Side-chain replacements in a nanobody against an acyl dehydratase

The target is an acyl dehydratase, and the binder is a nanobody (VHH) of 120 residues. The site consists mostly of the target's beta strands, with a few adjoining loop residues.

Target sequence: MSDPLHVHFEDLEIGQVLQLGACAVDEAAIEVFVTHFAPGWDLAYGAPDALVYALWSRLQSDKSAGWAQSKLLAVDGLRYMRNPPAGELLRGRMTVMGKDPVGDEKGIVIAQHDLLDEGGRLVFSCLTRGLFVRR

Starting nanobody: QVQLVESGGGMVQPGGSLRLSCAASGFTFSFFLMSWVRRAPGKGPEWVSSIYADGDYTLYADSVKGRFTISRDNAKNTLYLQMNSLKPEDTALYYCAKGGLGDISYIKDWGQGTQVTVSS

The two are predicted to dock like this:
């Protein structure tokens, strides 16, 4: 029983699109975040940008939890298209953009990540560089 | 093994239209972003357009925006490019590719191409 649960460098293919799952923008999470980190933010404006990042980060972390990824090297190209209101449902999507072997044992996977609303409109995007173990 | 077979090329006059098709097999088509890439005479490959796996998002090179429309039919494992208002500079060999958004040097799986020639 090897091993689709332990995604290695070779298991991700250029152009592959993976679903990261969904989350709701939780009103209580906005309130806690604003209390600690943004005490001038009006809750009627929706989730602050950094909370949107955190929602994406949770989805990608849950998706990759069993992967043979030794380190997330960088998150680049952060784009915040809007602040989603409490109660909005977001879906995460990952697209493999590039792969660079690094010696015999590791490789870098470059991926674009998107959070989308129910109409398929972009709410947030970024580009990751992850260091994966090669088989 | 991955196979990509393009068709639909031909000769047209400036302002004309063509519809390219790409038949895909040997992989789960609906899991992959797909692209069109072209190679004009004497030039290197140029990314033209990409479409996400379920068809919900499309991207175009500035040179073709508003004139070309990429689409896909996942039930038929087929990628399409509708090309309208064609110009002589669109003359190229057009390739279907698995992946190719961002940096086309990563593409491993290409078709053989279909020739589009736009001339008077």
């Amino acid at each position: 029983m090897s091993d689709p649960l332990h995604v290695h460098f070779e298991d991700l293919e250029i152009g592959q699109v993976l679903q990261l799952g969904a989350c709701a923008v939780d009103e209580a999470a906005i309130e806690v975040f604003v209390t600690h980190f943004a005490p001038g933010w009006d809750l009627a404006y929706g989730a602050p940008d950094a909370l949107v990042y955190a929602l994406w980060s949770r989805l990608q972390s849950d998706k990759s939890a069993g992967w043979a990824q030794s380190k997330l090297l960088a998150v680049d190209g952060l784009r915040y298209m809007r602040n989603p209101p409490a109660g909005e449902l977001l879906r995460g999507r990952m697209t493999v953009m590039g792969k660079d072997p690094v010696g015999d044992e590791k490789g870098i996977v470059i991926a674009q990540h998107d959070l989308l609303d129910e109409g398929g409109r972009l709410v947030f995007s970024c580009l990751t560089r992850g260091l994966f173990v090669r088989r | 093994q991955v196979q990509l077979v393009e068709s639909g090329g031909g000769m047209v006059q400036p302002g004309g239209s063509l519809r390219l098709s790409c038949a895909a097999s040997g992989f789960t088509f609906s899991f992959f972003l797909m692209s069109w890439v072209r190679r004009a005479p004497g030039k290197g490959p140029e990314w033209v357009s990409s479409i996400y796996a379920d068809g919900d998002y499309t991207l175009y090179a500035d040179s073709v925006k508003g004139r070309f429309t990429i689409s896909r039919d996942n039930a038929k494992n087929t990628l399409y490019l509708q090309m309208n208002s064609l110009k002589p500079e669109d003359t190229a060999l057009y390739y279907c590719a698995k992946g190719g958004l961002g940096d086309i040097s990563y593409i491993k799986d290409w078709g053989q191409g279909t020739q589009v020639t736009v001339s008077s």

Residues are numbered sequentially along each chain, not by an antibody scheme. The nanobody's CDR1 loop lies along target residues Glu13 to Val17, CDR2 faces target Arg93 and Thr95, and CDR3 reaches across target Met97 to Asp100. All complexes described here are computer models, and every binding outcome is a prediction drawn from them, not a measurement. Each mutant is made from and compared with the template, the best design so far.

Mutant 1. Phe32Met replaces a CDR1 ring that rests against target Glu13, Gly15 and Gln16. With this replacement, the nanobody is predicted to end up binding far worse, and Phe32 stays. The mutant cannot be placed reliably on the target. A flexible methionine probably cannot cover this stretch as a flat, rigid ring does.

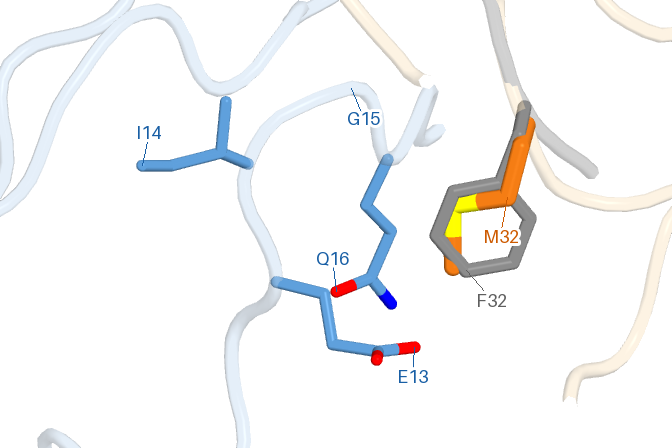
Phe32Met, with the old side chain gray, the new one orange, and target Glu13, Ile14, Gly15 and Gln16 blue. Here and below, any dashes link polar atoms that lie close in one sampled model; the text follows the consensus of the predictions, so the two can differ.

Mutant 2. Phe31Asn alters a CDR1 residue whose backbone hydrogen-bonds to that of target Val17. For this mutant, the predicted affinity improves, and it becomes the template. Asn31 keeps the same bond, so the contacts do not explain the gain. A small polar group may suit an exposed position better than a hydrophobic ring.

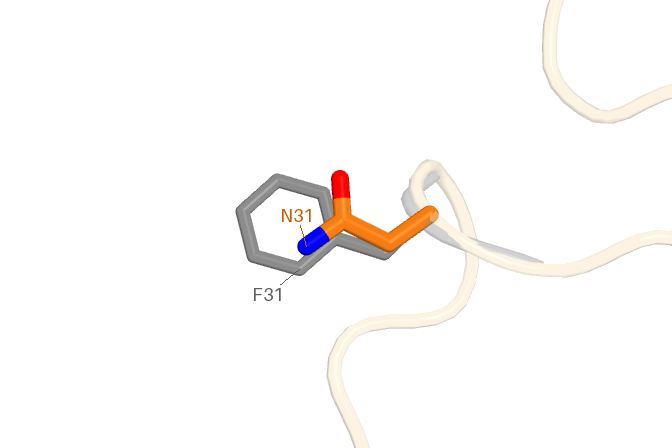
Phe31Asn, with no target residue near enough to be drawn.

Mutant 3. Ile107Val shortens a CDR3 residue that has no lasting contact with the target. Under this replacement, interaction is expected to be favoured, and Val107 is carried forward. Valine makes no lasting contact either, so any benefit is presumably indirect, perhaps through the shape of the loop.

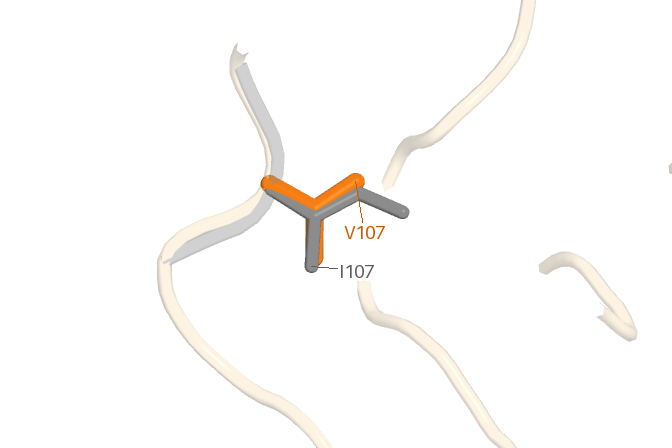
Ile107Val, with no target residue close enough to appear.

Mutant 4. Asp56Trp removes a CDR2 carboxylate that forms salt bridges with target Arg91 and Arg93 in the current template. The nanobody ends up with far worse predicted binding, and Asp56 stays. Tryptophan loses both bridges and lies against target Gly120. A bulky neutral ring is likely a poor match for this charged patch.

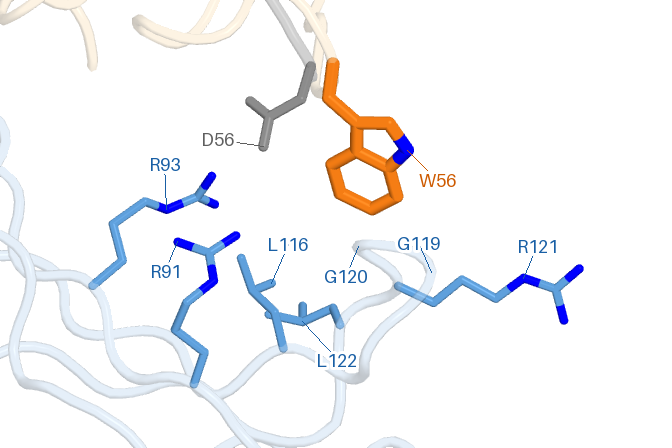
Asp56Trp among target residues including Arg91, Arg93 and Gly120.

Mutant 5. Tyr106Arg changes a CDR3 residue that sits against target Gly98, Lys99, Asp100 and Ile110 and hydrogen-bonds to Asp100. For this mutant, the computed affinity declines steeply, and the template is unchanged. No dependable binding arrangement emerges. Arginine could in principle pair with target Asp100, but its charge apparently cannot substitute for the ring's packing.

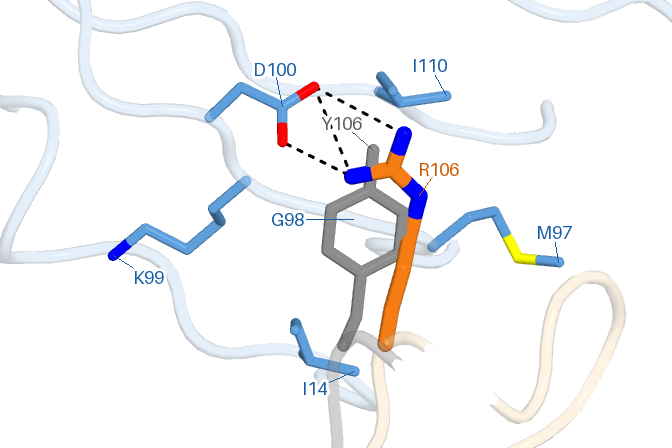
Tyr106Arg beside target Ile14, Met97 to Asp100, and Ile110.

Mutant 6. Gly102Leu adds a side chain where CDR3 only grazes target Met97. Under this replacement, interaction is predicted to be disfavoured, and Gly102 stays. Leucine meets target Met97 and Ile110, but the salt bridges from binder Asp56 to target Arg91 and from binder Lys98 to target Glu13 disappear. The added bulk may shift the whole nanobody.

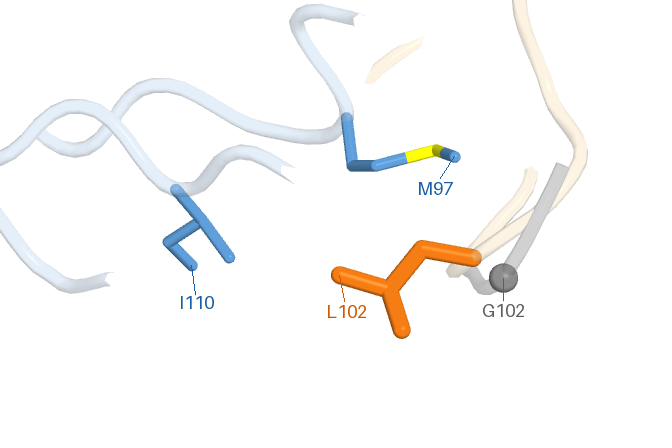
Gly102Leu with target Met97 and Ile110.

Mutant 7. Asn31Lys places a long, positive side chain on the CDR1 residue that pairs with the backbone of target Val17. The nanobody ends up binding worse in the model, so Asn31 stays. The backbone bond persists, and binder Tyr52 even gains a hydrogen bond to target Asp114. These contacts leave the decline unexplained, though lysine's length or charge may be responsible.

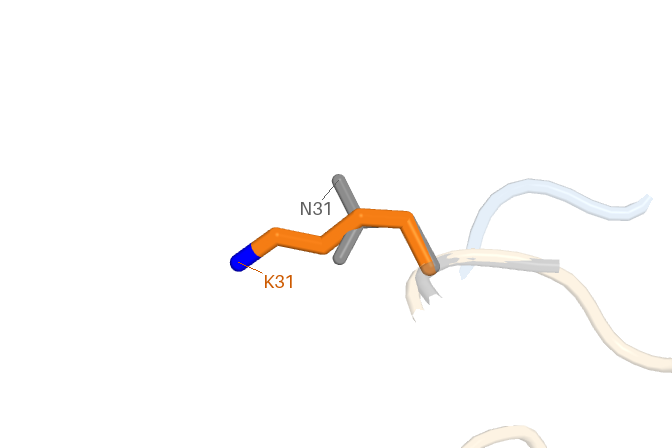
Asn31Lys, with no target residue within drawing distance.

Mutant 8. Ala53Pro alters a CDR2 residue that leans on target Val17. For this mutant, the modelled affinity improves, and Pro53 joins the template. Proline keeps the Val17 contact, while binder Asp56 loses its salt bridge to target Arg93. The proline ring may stiffen the loop or fit the valine more snugly, enough to outweigh that loss.

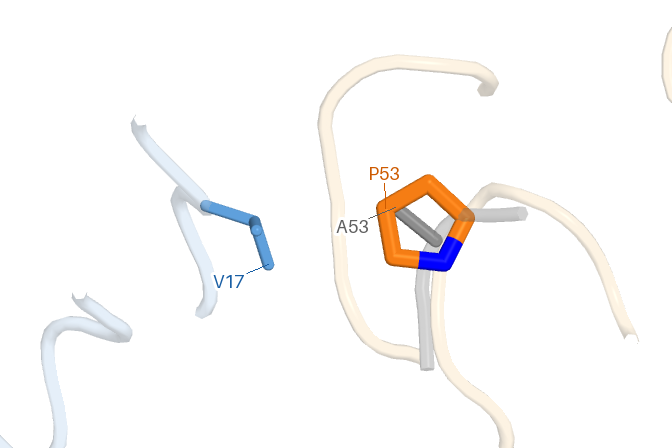
Ala53Pro next to target Val17.

Mutant 9. Gly99Asp introduces a carboxylate where CDR3 lightly brushes target Ile14 and Gly15. Under this replacement, interaction is expected to be strongly disfavoured, and Gly99 stays. The mutant's position on the target is uncertain. There is probably little room for a side chain here, and nearby target Glu13 may repel the charge.

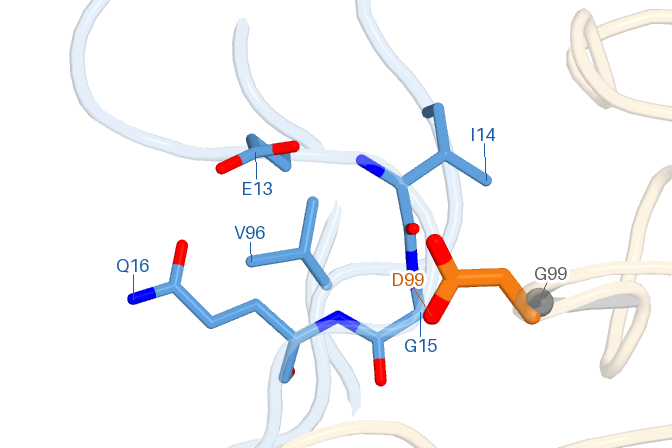
Gly99Asp laid onto the template's pose, with target Glu13 to Gln16 and Val96.

Mutant 10. Leu101Thr replaces a CDR3 side chain nestled among target Thr95, Met97 and Gln112. The nanobody is predicted to end up binding worse, and Leu101 stays. Threonine retains only the Met97 contact, which suggests that it is too short and polar to cover this part of the sheet.

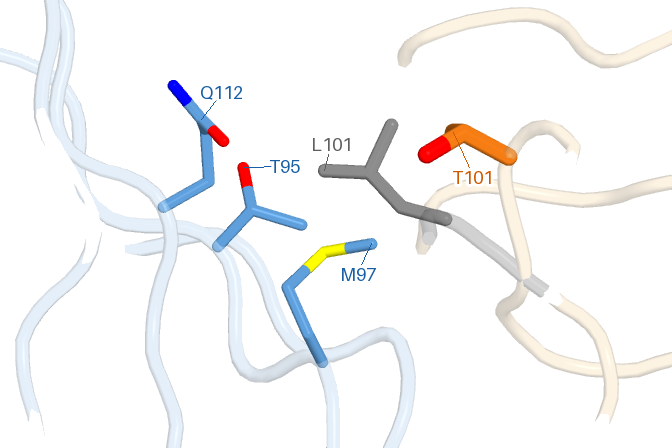
Leu101Thr with target Thr95, Met97 and Gln112.

Mutant 11. Asn31Ser shrinks the CDR1 residue whose main chain bonds to target Val17. For this mutant, the predicted affinity holds about steady, and the template keeps Asn31. Serine preserves the backbone bond. Taken with phenylalanine and lysine, this suggests that the position prefers a small, uncharged polar residue.

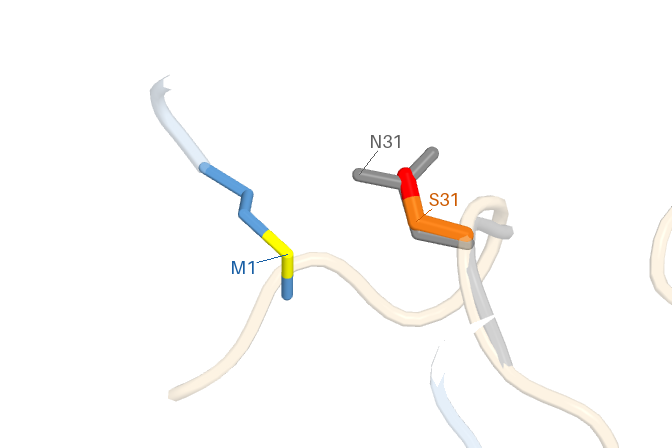
Asn31Ser with target Met1.

Mutant 12. Tyr57Ile replaces a CDR2 ring in marginal contact with target Arg93 and Gly120. Under this replacement, the modelled interaction is disfavoured, and Tyr57 stays. Isoleucine skims the same two residues, so the contacts offer no clear cause. Its branched side chain might suit the local backbone less well.

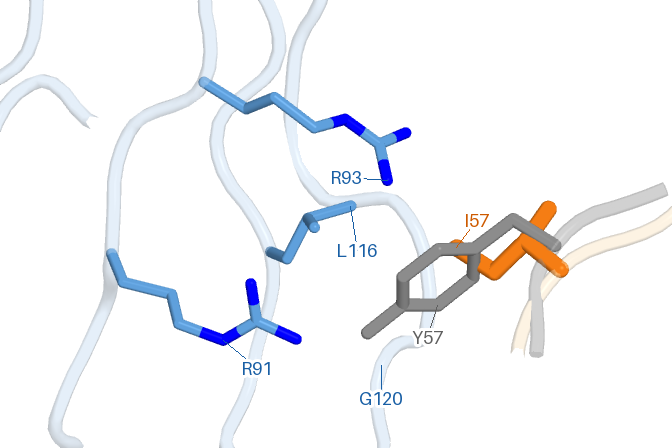
Tyr57Ile near target Arg91, Arg93, Leu116 and Gly120.

Mutant 13. Asp103Trp enlarges a CDR3 residue that just reaches target Met97. The nanobody ends up with weaker predicted binding, and Asp103 stays. Tryptophan spreads over target Met97, Ile110 and Leu127, but binder Leu101 parts from target Thr95 and Gln112. As at position 102, new hydrophobic contact seems to come at the expense of existing interactions.

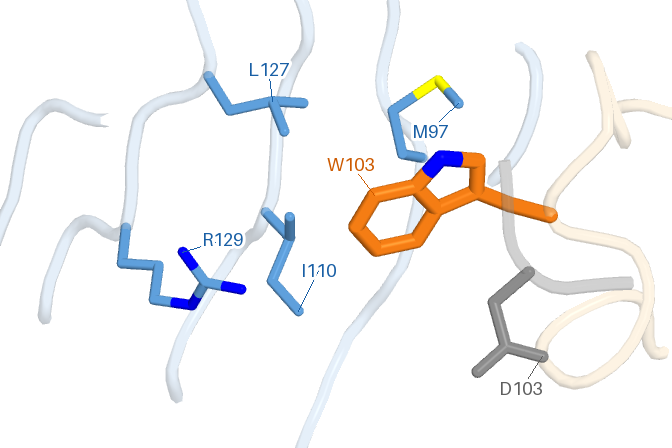
Asp103Trp with target Met97, Ile110, Leu127 and Arg129.

Mutant 14. Phe32Tyr adds a hydroxyl to the CDR1 ring that now covers target Glu13 through Gln16. For this mutant, the computed affinity declines, and Phe32 stays. Tyrosine gains a hydrogen bond to target Glu13 but loses Ile14, and binder Leu101 again leaves target Thr95 and Gln112. Accommodating the hydroxyl probably disturbs a close fit.

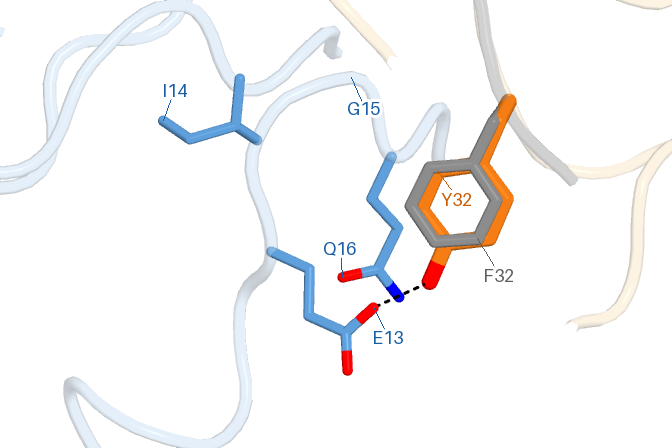
Phe32Tyr beside target Glu13, Ile14, Gly15 and Gln16.

Mutant 15. Tyr106Gly removes the CDR3 side chain that covers target Gly98 to Asp100 and Ile110 and hydrogen-bonds to Asp100. Under this replacement, interaction is predicted to be heavily disfavoured, and the template stands. Glycine has only faint contact with target Ile14 and Met97. Binder Tyr57 settles against target Arg93, while binder Leu101 loses target Thr95 and Gln112. The ring therefore appears to anchor CDR3.

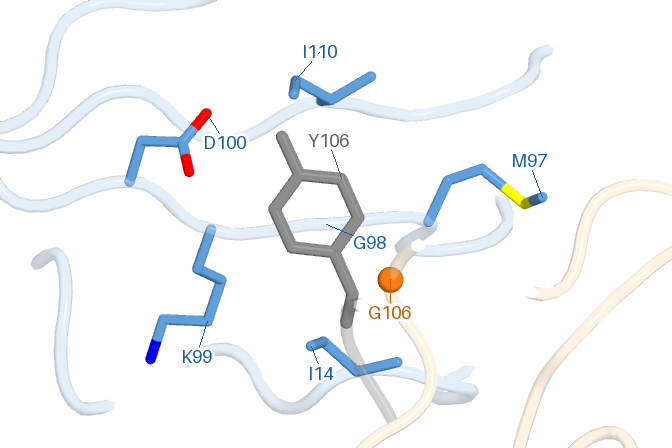
Tyr106Gly with target Ile14, Met97 to Asp100, and Ile110.

Mutant 16. Tyr106Phe removes only the hydroxyl through which the same residue bonds to target Asp100. The nanobody is expected to end up binding worse, and Tyr106 stays. Phenylalanine still lies against target Gly98, Lys99 and Ile110 but no longer engages Asp100. The predicted loss is smaller than with arginine or glycine, implying that ring and hydroxyl both contribute.

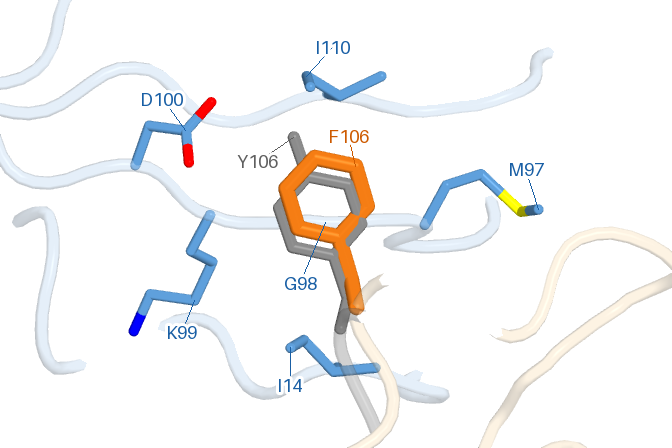
Tyr106Phe near target Ile14, Met97 to Asp100, and Ile110.

The best design of the series is Phe31Asn/Ala53Pro/Ile107Val. It is predicted to bind far better than the starting nanobody, and its interface is modelled with confidence.

Final nanobody: QVQLVESGGGMVQPGGSLRLSCAASGFTFSNFLMSWVRRAPGKGPEWVSSIYPDGDYTLYADSVKGRFTISRDNAKNTLYLQMNSLKPEDTALYYCAKGGLGDISYVKDWGQGTQVTVSS

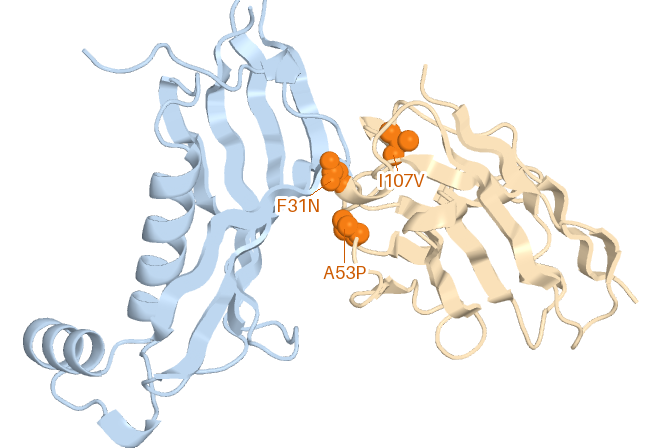
The whole final complex, with the target pale blue, the binder pale orange, and the side chains of binder Asn31, Pro53 and Val107 as orange spheres.

Against this target, the predictions favour a binder whose residues 31 and 33 make backbone hydrogen bonds to target Val17 and Gly15, with a small, neutral polar side chain at 31 and phenylalanine at 32. In CDR2 they favour proline at 53 against target Val17, next to Tyr52, which covers target Arg93 and Thr95. In CDR3 they favour leucine at 101 across target Thr95, Met97 and Gln112, tyrosine at 106 to supply both a ring and a bond to target Asp100, and valine over isoleucine at 107. Binder Lys98 pairs with target Glu13, although it, Leu33 and Tyr52 are untested by replacement.

The predictions weigh against aspartate in place of binder Gly99, bulky hydrophobic residues at 56, 102 or 103, and isoleucine for Tyr57. They generally favour preserving the fit of binder Phe32, Leu101 and Tyr106 over adding new contacts around them.